Engineer: The target is a DUF3575 domain-containing protein from Sphingobacteriaceae.

Target sequence: MRFEIEADPIAYILNGYSLHLGLTHGQWRHSIGTFAIDQPGFFLPNEAFDVFSRGVDLKTDYLFNKRKDGFFIGVQANYTWDRIEQGSSFSKATGGLNIGPRIGYRFFFNKKLEEAKGFYMAPWATYSYSTNTEVLNHEGEEYRPSSWFLFPTFHVGWRF

Starting minibinder: QNEAFRRLADAFLSFADYIAKNNDDDDDKDAILALLLFLLRFLSAFLESKEKKEERKRKRKRQ

The predicted pose of the binder on its target:
Amino acid sequence: MRFEIEADPIAYILNGYSLHLGLTHGQWRHSIGTFAIDQPGFFLPNEAFDVFSRGVDLKTDYLFNKRKDGFFIGVQANYTWDRIEQGSSFSKATGGLNIGPRIGYRFFFNKKLEEAKGFYMAPWATYSYSTNTEVLNHEGEEYRPSSWFLFPTFHVGWRF
Amino acid sequence: QNEAFRRLADAFLSFADYIAKNNDDDDDKDAILALLLFLLRFLSAFLESKEKKEERKRKRKRQ
Repeated sequence: MRFEIEADPIAYILNGYSLHLGLTHGQWRHSIGTFAIDQPGFFLPNEAFDVFSRGVDLKTDYLFNKRKDGFFIGVQANYTWDRIEQGSSFSKATGGLNIGPRIGYRFFFNKKLEEAKGFYMAPWATYSYSTNTEVLNHEGEEYRPSSWFLFPTFHVGWRF
Repeated sequence: QNEAFRRLADAFLSFADYIAKNNDDDDDKDAILALLLFLLRFLSAFLESKEKKEERKRKRKRQ
């Protein structure tokens, strides 16, 4: 059983934070985490709005390689609290559960060990279903979130 | 908006192609450099979005 700490550096660039704790046992990895981001415009259904999101998540992954590195698939579930704003006069809080499959690749820089440990980078993506379906309208702009969304990113971390 | 996602998809596909072609561990420094350059393309999409958003906010304050 190996303990991991990991984070999304993009979250810090986007005025937020990311901290995730993981456990790898056998061919399975489980994690719990918290995050916040000022969402980039290209993730939004309408870039006229500003959205700051906070959340907590759970992830469970299957690791195909015996070394417990490389390609993985899994599922994730998170709950997000979103603040949606347009200008100084409109502000609305929404939130919901998001759940979906994920895929990724965990690259360990030290390749001489029989079992992967130490520093890693993990590009990954999810295609998740969101229960947050609230449609908002302000000043002729519509904020209509999609039920399914694609979220690509990468994490960095350390496996002990 | 699809252009940012296309850039992210291209970054993923380039990384996948590199992994498939370079399965030899003799070039660890080259592999790390390739990964870092690859991730820099990934980050540039997000940084560009952040800059555009801050510019829009500044325009709103002036008007």

Analyst: Every structure and effect discussed here is a computed prediction, plausible but untested by experiment.

Engineer: What does Q1S do at the binder's first residue?

Analyst: The starting design has no reliable placement on the target, so Gln1 has no known partner. Affinity is expected to stay about the same. The serine variant is just as poorly placed, and the starting design remains the reference.

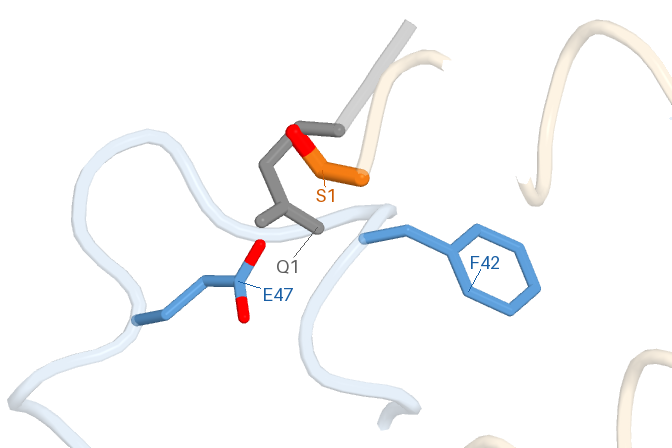
Q1S near target Phe42 and Glu47, with the old side chain in gray, the new one in orange and target residues in blue. In every panel, a dashed line is a polar contact in that particular model; the text follows the consensus of the predictions, so the two can differ.

Engineer: What about F5Y+A16F, both in the first helix?

Analyst: Neither Phe5 nor Ala16 has contacts that can be trusted. The pair is expected to enhance affinity and becomes the reference. The binder now settles into a defined position. Its Tyr5 lies against target Phe43, Leu150 and Pro152 and hydrogen-bonds to the Leu150 backbone, while its Phe16 meets target Phe71 and Tyr105. Two aromatic anchors on a hydrophobic surface could explain the gain, though their shares cannot be separated.

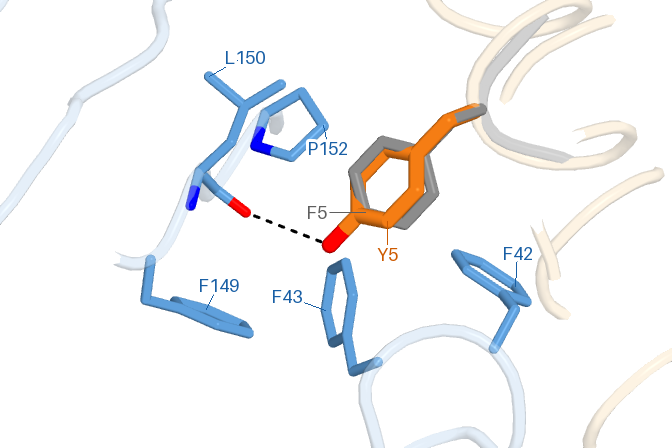
F5Y with target Phe42, Phe43, Phe149, Leu150 and Pro152.

Engineer: How does I32A fare in the second helix?

Analyst: Ile32 rests on target Phe109. No real change in affinity is predicted, so the reference stands. Alanine only grazes target Phe107, and binder Phe16 adds a contact with target Gly104. The Phe109 contact seems dispensable in this design.

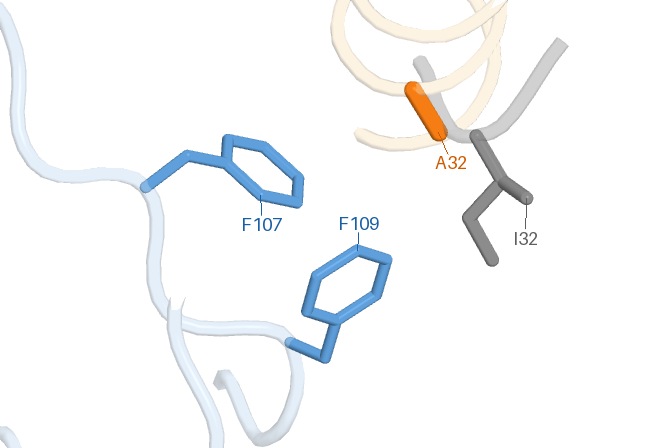
I32A with target Phe107 and Phe109.

Engineer: And F12L+F16D?

Analyst: Binder Phe12 covers target Pro123, Trp124 and Pro152, and Phe16 sits against target Phe71 and Tyr105. This variant is expected to reduce affinity and is dropped. The binder no longer finds a dependable position. Leucine offers less surface than a ring, and aspartate brings a charge to a nonpolar patch, so either could be responsible.

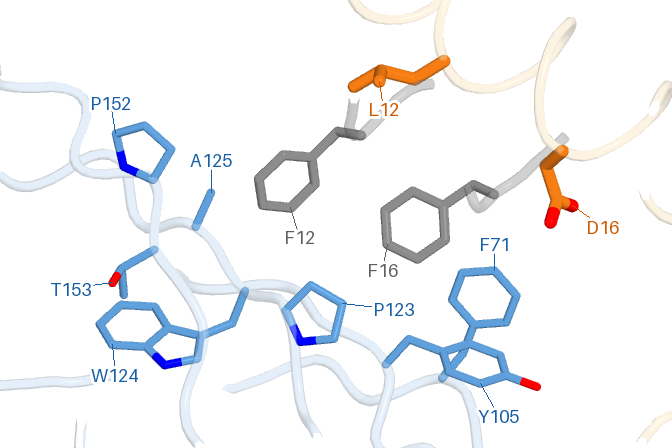
F12L+F16D laid onto the earlier design's pose, with target Phe71, Tyr105, Pro123, Trp124 and Pro152.

Engineer: What does Q1D do?

Analyst: In the reference, Gln1 just brushes target Phe42 and Glu47. Predicted affinity is essentially unchanged, and the substitution is not kept. Aspartate makes no lasting contact, although binder Arg56 gains a hydrogen bond to the backbone of target Glu47. The binder's tip probably contributes little.

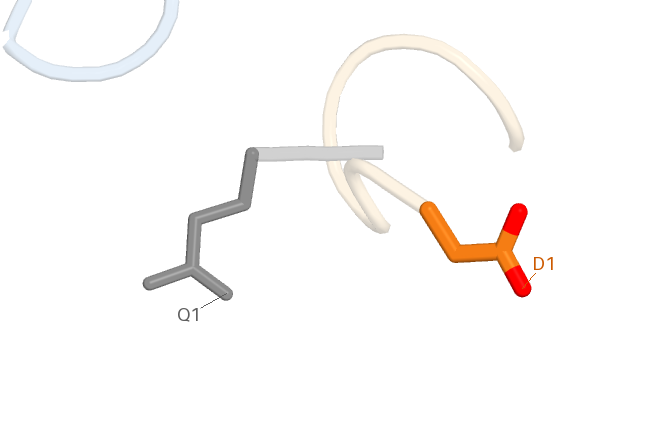
Q1D, with the old binder laid onto the new pose and no target residue near enough to be drawn.

Engineer: What happens with K57R?

Analyst: Lys57 forms a salt bridge with target Asp38. Affinity is expected to hold steady, leaving the reference as it is. Arginine makes the same bridge, which suggests that either positive side chain serves.

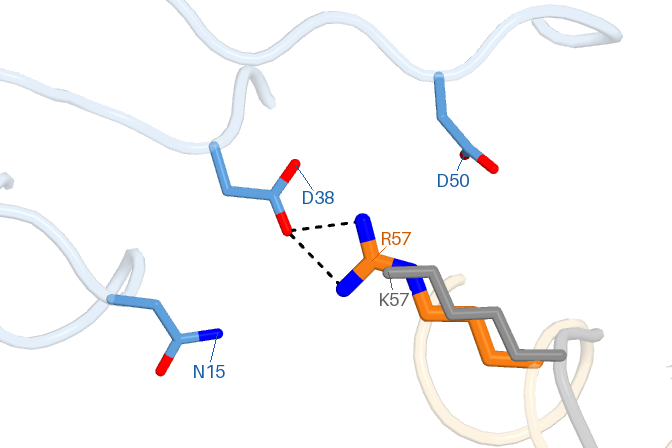
K57R with target Asn15, Asp38 and Asp50.

Engineer: How about A4L+K50I?

Analyst: Ala4 touches target Phe42, while Lys50 lies along target Ile13 and hydrogen-bonds to its backbone. The expected effect on affinity is negligible, and neither substitution is carried forward. Leu4 still meets Phe42, and Ile50 trades the hydrogen bond for packing against target Ile13 and Leu14. Elsewhere, binder Asn2 gains a hydrogen bond to target Glu47, but the Lys57 salt bridge disappears, as does binder Leu43's contact with target Phe154. Gains and losses may cancel.

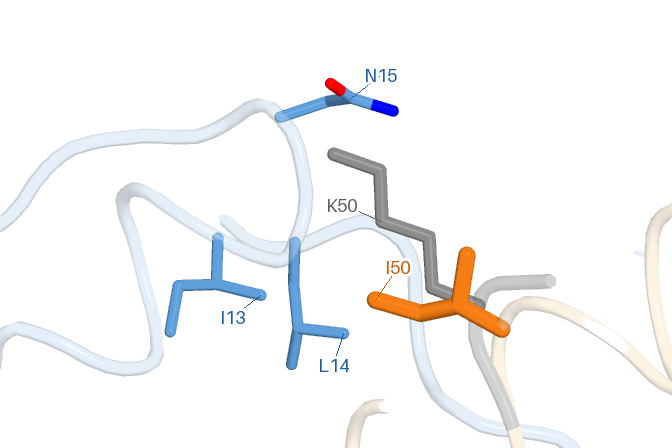
K50I with target Ile13, Leu14 and Asn15.

Engineer: What does I19M bring?

Analyst: Ile19 leans on target Tyr105. The substitution is expected to enhance affinity, and this variant takes over as the reference. Methionine reaches target Phe71 and Phe107 as well as Tyr105. Nearby, binder Phe16 adds target Ile103 and Gly104, and binder Ala20 meets Phe71. A longer, flexible side chain probably fits among these rings more easily than branched isoleucine.

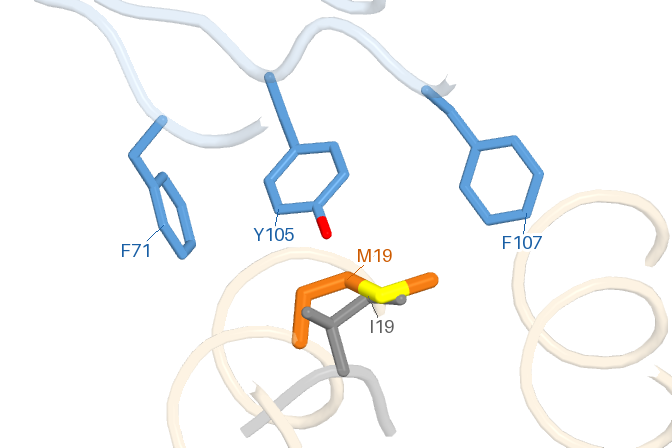
I19M with target Phe71, Tyr105 and Phe107.

Engineer: And F46V?

Analyst: Binder Phe46 nestles among target Ile10, Leu14, Pro40, Phe42 and Phe43. Valine is expected to reduce affinity, so phenylalanine stays. The smaller residue holds only Ile10 and Leu14, and contacts shift elsewhere, with binder Met19 losing target Phe107. Hydrophobicity alone appears insufficient here, since valine is too short to span both sides of the site.

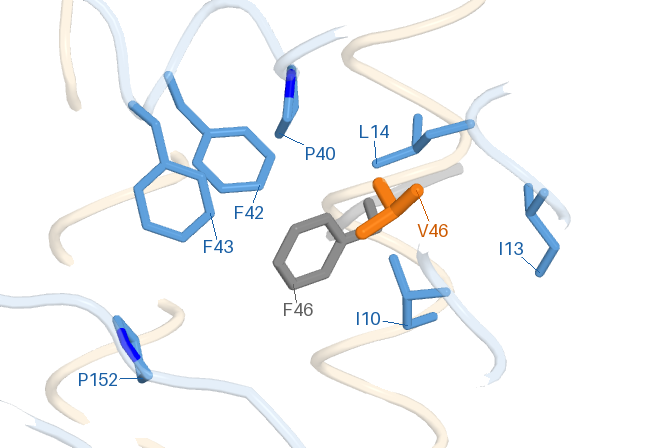
F46V with target Ile10, Leu14, Pro40, Phe42 and Phe43.

Engineer: What comes of Q1S+L39S?

Analyst: Gln1 skims target Phe42 and Glu47, and Leu39 sits against target Met121 and Phe154. Together the substitutions are expected to enhance affinity, and both enter the reference. Ser1 stays as peripheral as glutamine, and Ser39 only grazes Met121. Binder Ile32 gains target Phe109 and binder Leu35 gains target Pro123, while the first helix gives up some packing. A smaller residue at 39 may let the second helix seat differently, but the contacts do not clearly explain the gain, and L39S is not tested alone.

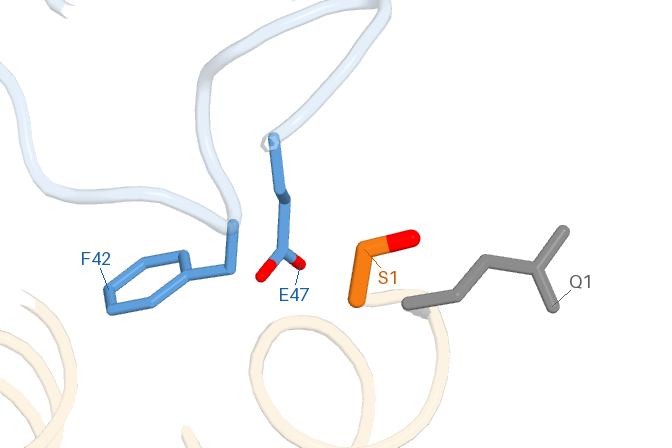
Q1S with target Phe42 and Glu47.

Engineer: How does I32M+S49N compare?

Analyst: Ile32 now touches target Phe107 and Phe109. Ser49 lies against target Phe42 and hydrogen-bonds to the backbone of target Gly41. The combination is expected to reduce affinity and is set aside. Met32 keeps only Phe109, whereas Asn49 preserves serine's contacts and adds target Pro40. Binder Arg56 loses its hydrogen bond to target Glu47. That loss may matter, but neither substitution can be singled out.

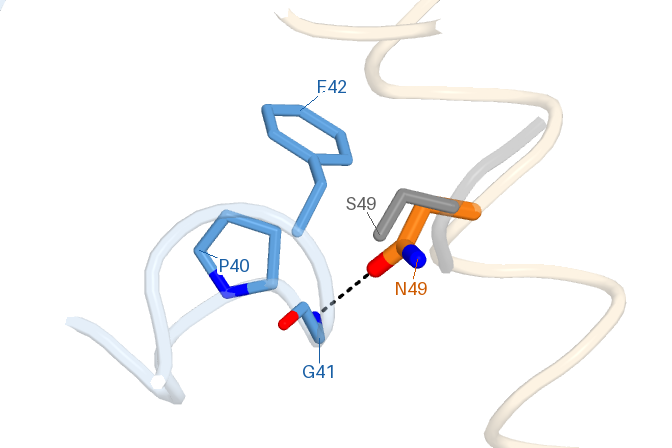
S49N with target Pro40, Gly41 and Phe42.

Engineer: What about A4T+L8F?

Analyst: Ala4 and Leu8 both touch target Phe42, and Leu8 also reaches target Pro152. This pair is expected to reduce affinity sharply, and the reference is retained. Thr4 and Phe8 keep the same partners, binder Phe12 regains Pro152, and binder Tyr5 loses Phe42. Such modest changes do not account for so large a drop. Crowding by the new ring is possible, as is threonine's poorer fit in a helix.

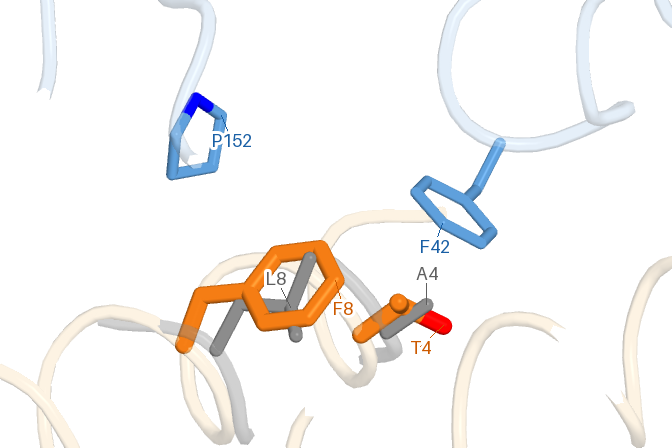
A4T+L8F with target Phe42 and Pro152.

Engineer: And L35T+A45I?

Analyst: Leu35 contacts target Phe107, Phe109, Met121 and Pro123, while Ala45 hardly reaches target Phe42. An enhancement in affinity is expected, making this the reference. Ile45 now packs properly against that ring, and Thr35 keeps all of leucine's partners except Pro123. Binder Phe38 gains target Met121 and binder Ser39 gains target Phe154, though Met19 lets go of target Phe71. Filling a gap at 45 and trimming bulk at 35 may each help the helix lie snugly.

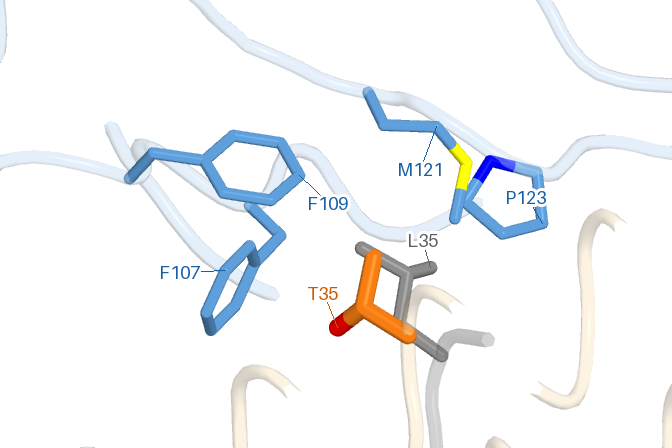
L35T with target Phe107, Phe109, Met121 and Pro123.

Engineer: What is the effect of D17S+L43I?

Analyst: Asp17 has no persistent partner on the target, and Leu43 touches target Ile13 and Phe154. Affinity is predicted to be much the same, so neither is adopted. Ser17 also stays clear of the target, and Ile43 keeps both partners, although the binder's Phe42 loses target Ile10. Position 43 seems to accept either isomer.

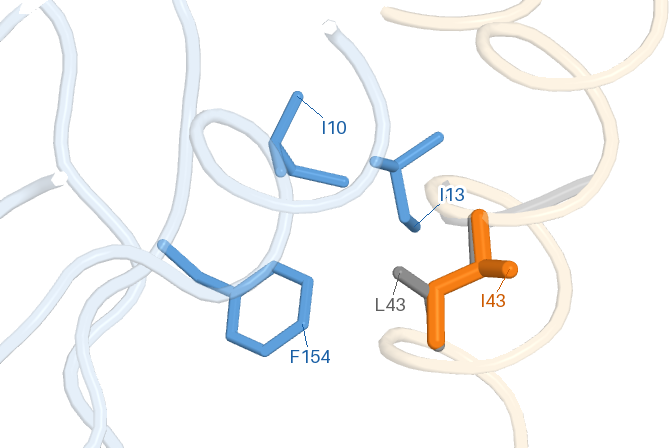
L43I with target Ile10, Ile13 and Phe154.

Engineer: And with A9Q+L43I?

Analyst: Ala9 makes no stable contact, and Leu43 again starts against target Ile13 and Phe154. No appreciable shift in affinity is expected, and the reference holds. Gln9 merely brushes target Leu150, probably too lightly to matter. Ile43 behaves as before, and the binder's Phe42 again loses target Ile10.

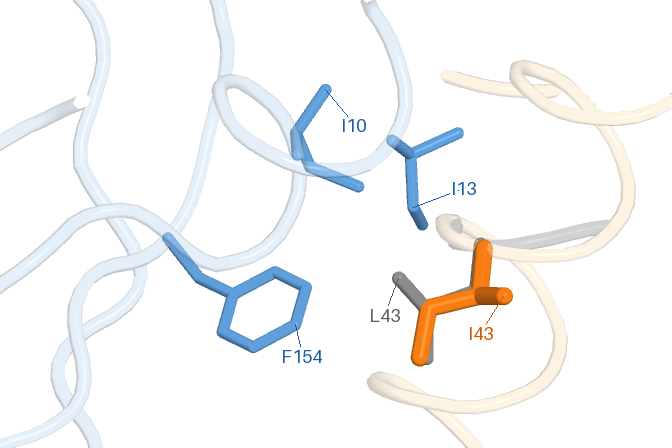
L43I, from the A9Q+L43I variant, with target Ile10, Ile13 and Phe154.

Engineer: What does S1N+F16S do?

Analyst: Ser1 lightly touches target Phe42 and Glu47, and Phe16 lies across target Phe71, Gly104 and Tyr105. The variant is expected to reduce affinity and is not kept. Asn1 settles against target Phe42, but Ser16 retains only Phe71. Binder Phe12 also loses target Ala125, and binder Phe42 loses target Ile10. The missing ring is the likelier cause, given the earlier tolerance at position 1, although no variant changes position 16 alone.

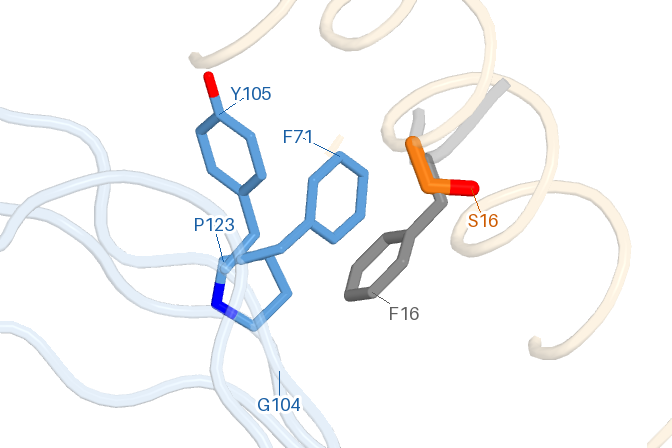
F16S with target Phe71, Gly104, Tyr105 and Pro123.

Engineer: Which design comes out best overall?

Analyst: The one carrying Q1S+F5Y+A16F+I19M+L35T+L39S+A45I. It is expected to enhance affinity greatly over the start, and its interface is modelled with confidence.

Final sequence: SNEAYRRLADAFLSFFDYMAKNNDDDDDKDAILATLLFSLRFLSIFLESKEKKEERKRKRKRQ

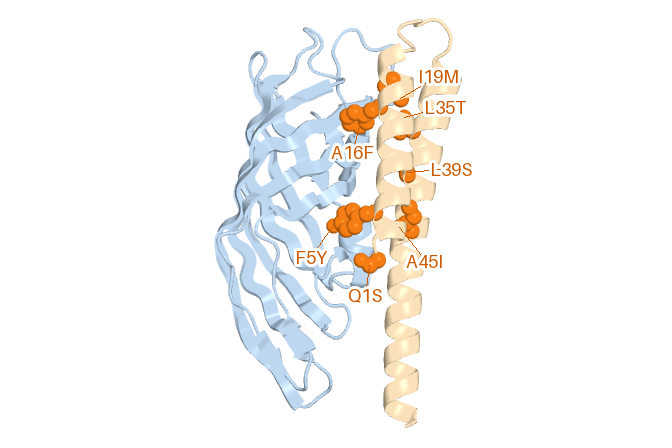
The whole final complex, with the target in pale blue, the binder in pale orange and side chains that differ from the start as orange spheres.

Engineer: So what does this target want from a binder?

Analyst: The predictions favor two helices covering a broad hydrophobic surface with well-spaced aromatic rings. On the first helix, Tyr5 packs and hydrogen-bonds at target Leu150, Phe12 covers target Pro123 to Ala125, and Phe16 and a flexible Met19 engage the patch around target Tyr105. On the second, Phe46 bridges target Ile10 and Leu14 to Pro40, Phe42 and Phe43. Binder Phe15, Phe38 and Phe42 also pack extensively, though they are never varied.

Between the rings, fit seems to count for more than bulk. The favored design has small residues at 35 and 39 and isoleucine at 45, each introduced as part of a pair, and 43 takes leucine or isoleucine. At the polar edge, binder Lys53, Arg56 and Arg60 form salt bridges with target Asp38 or Asp50, which suggests keeping that end positive.

The predictions argue against shrinking Phe46, against variants that put a small or charged residue at 16, and against the pairs A4T+L8F and I32M+S49N. The changes tried at binder positions 1, 9, 17 and 57 appear to offer little.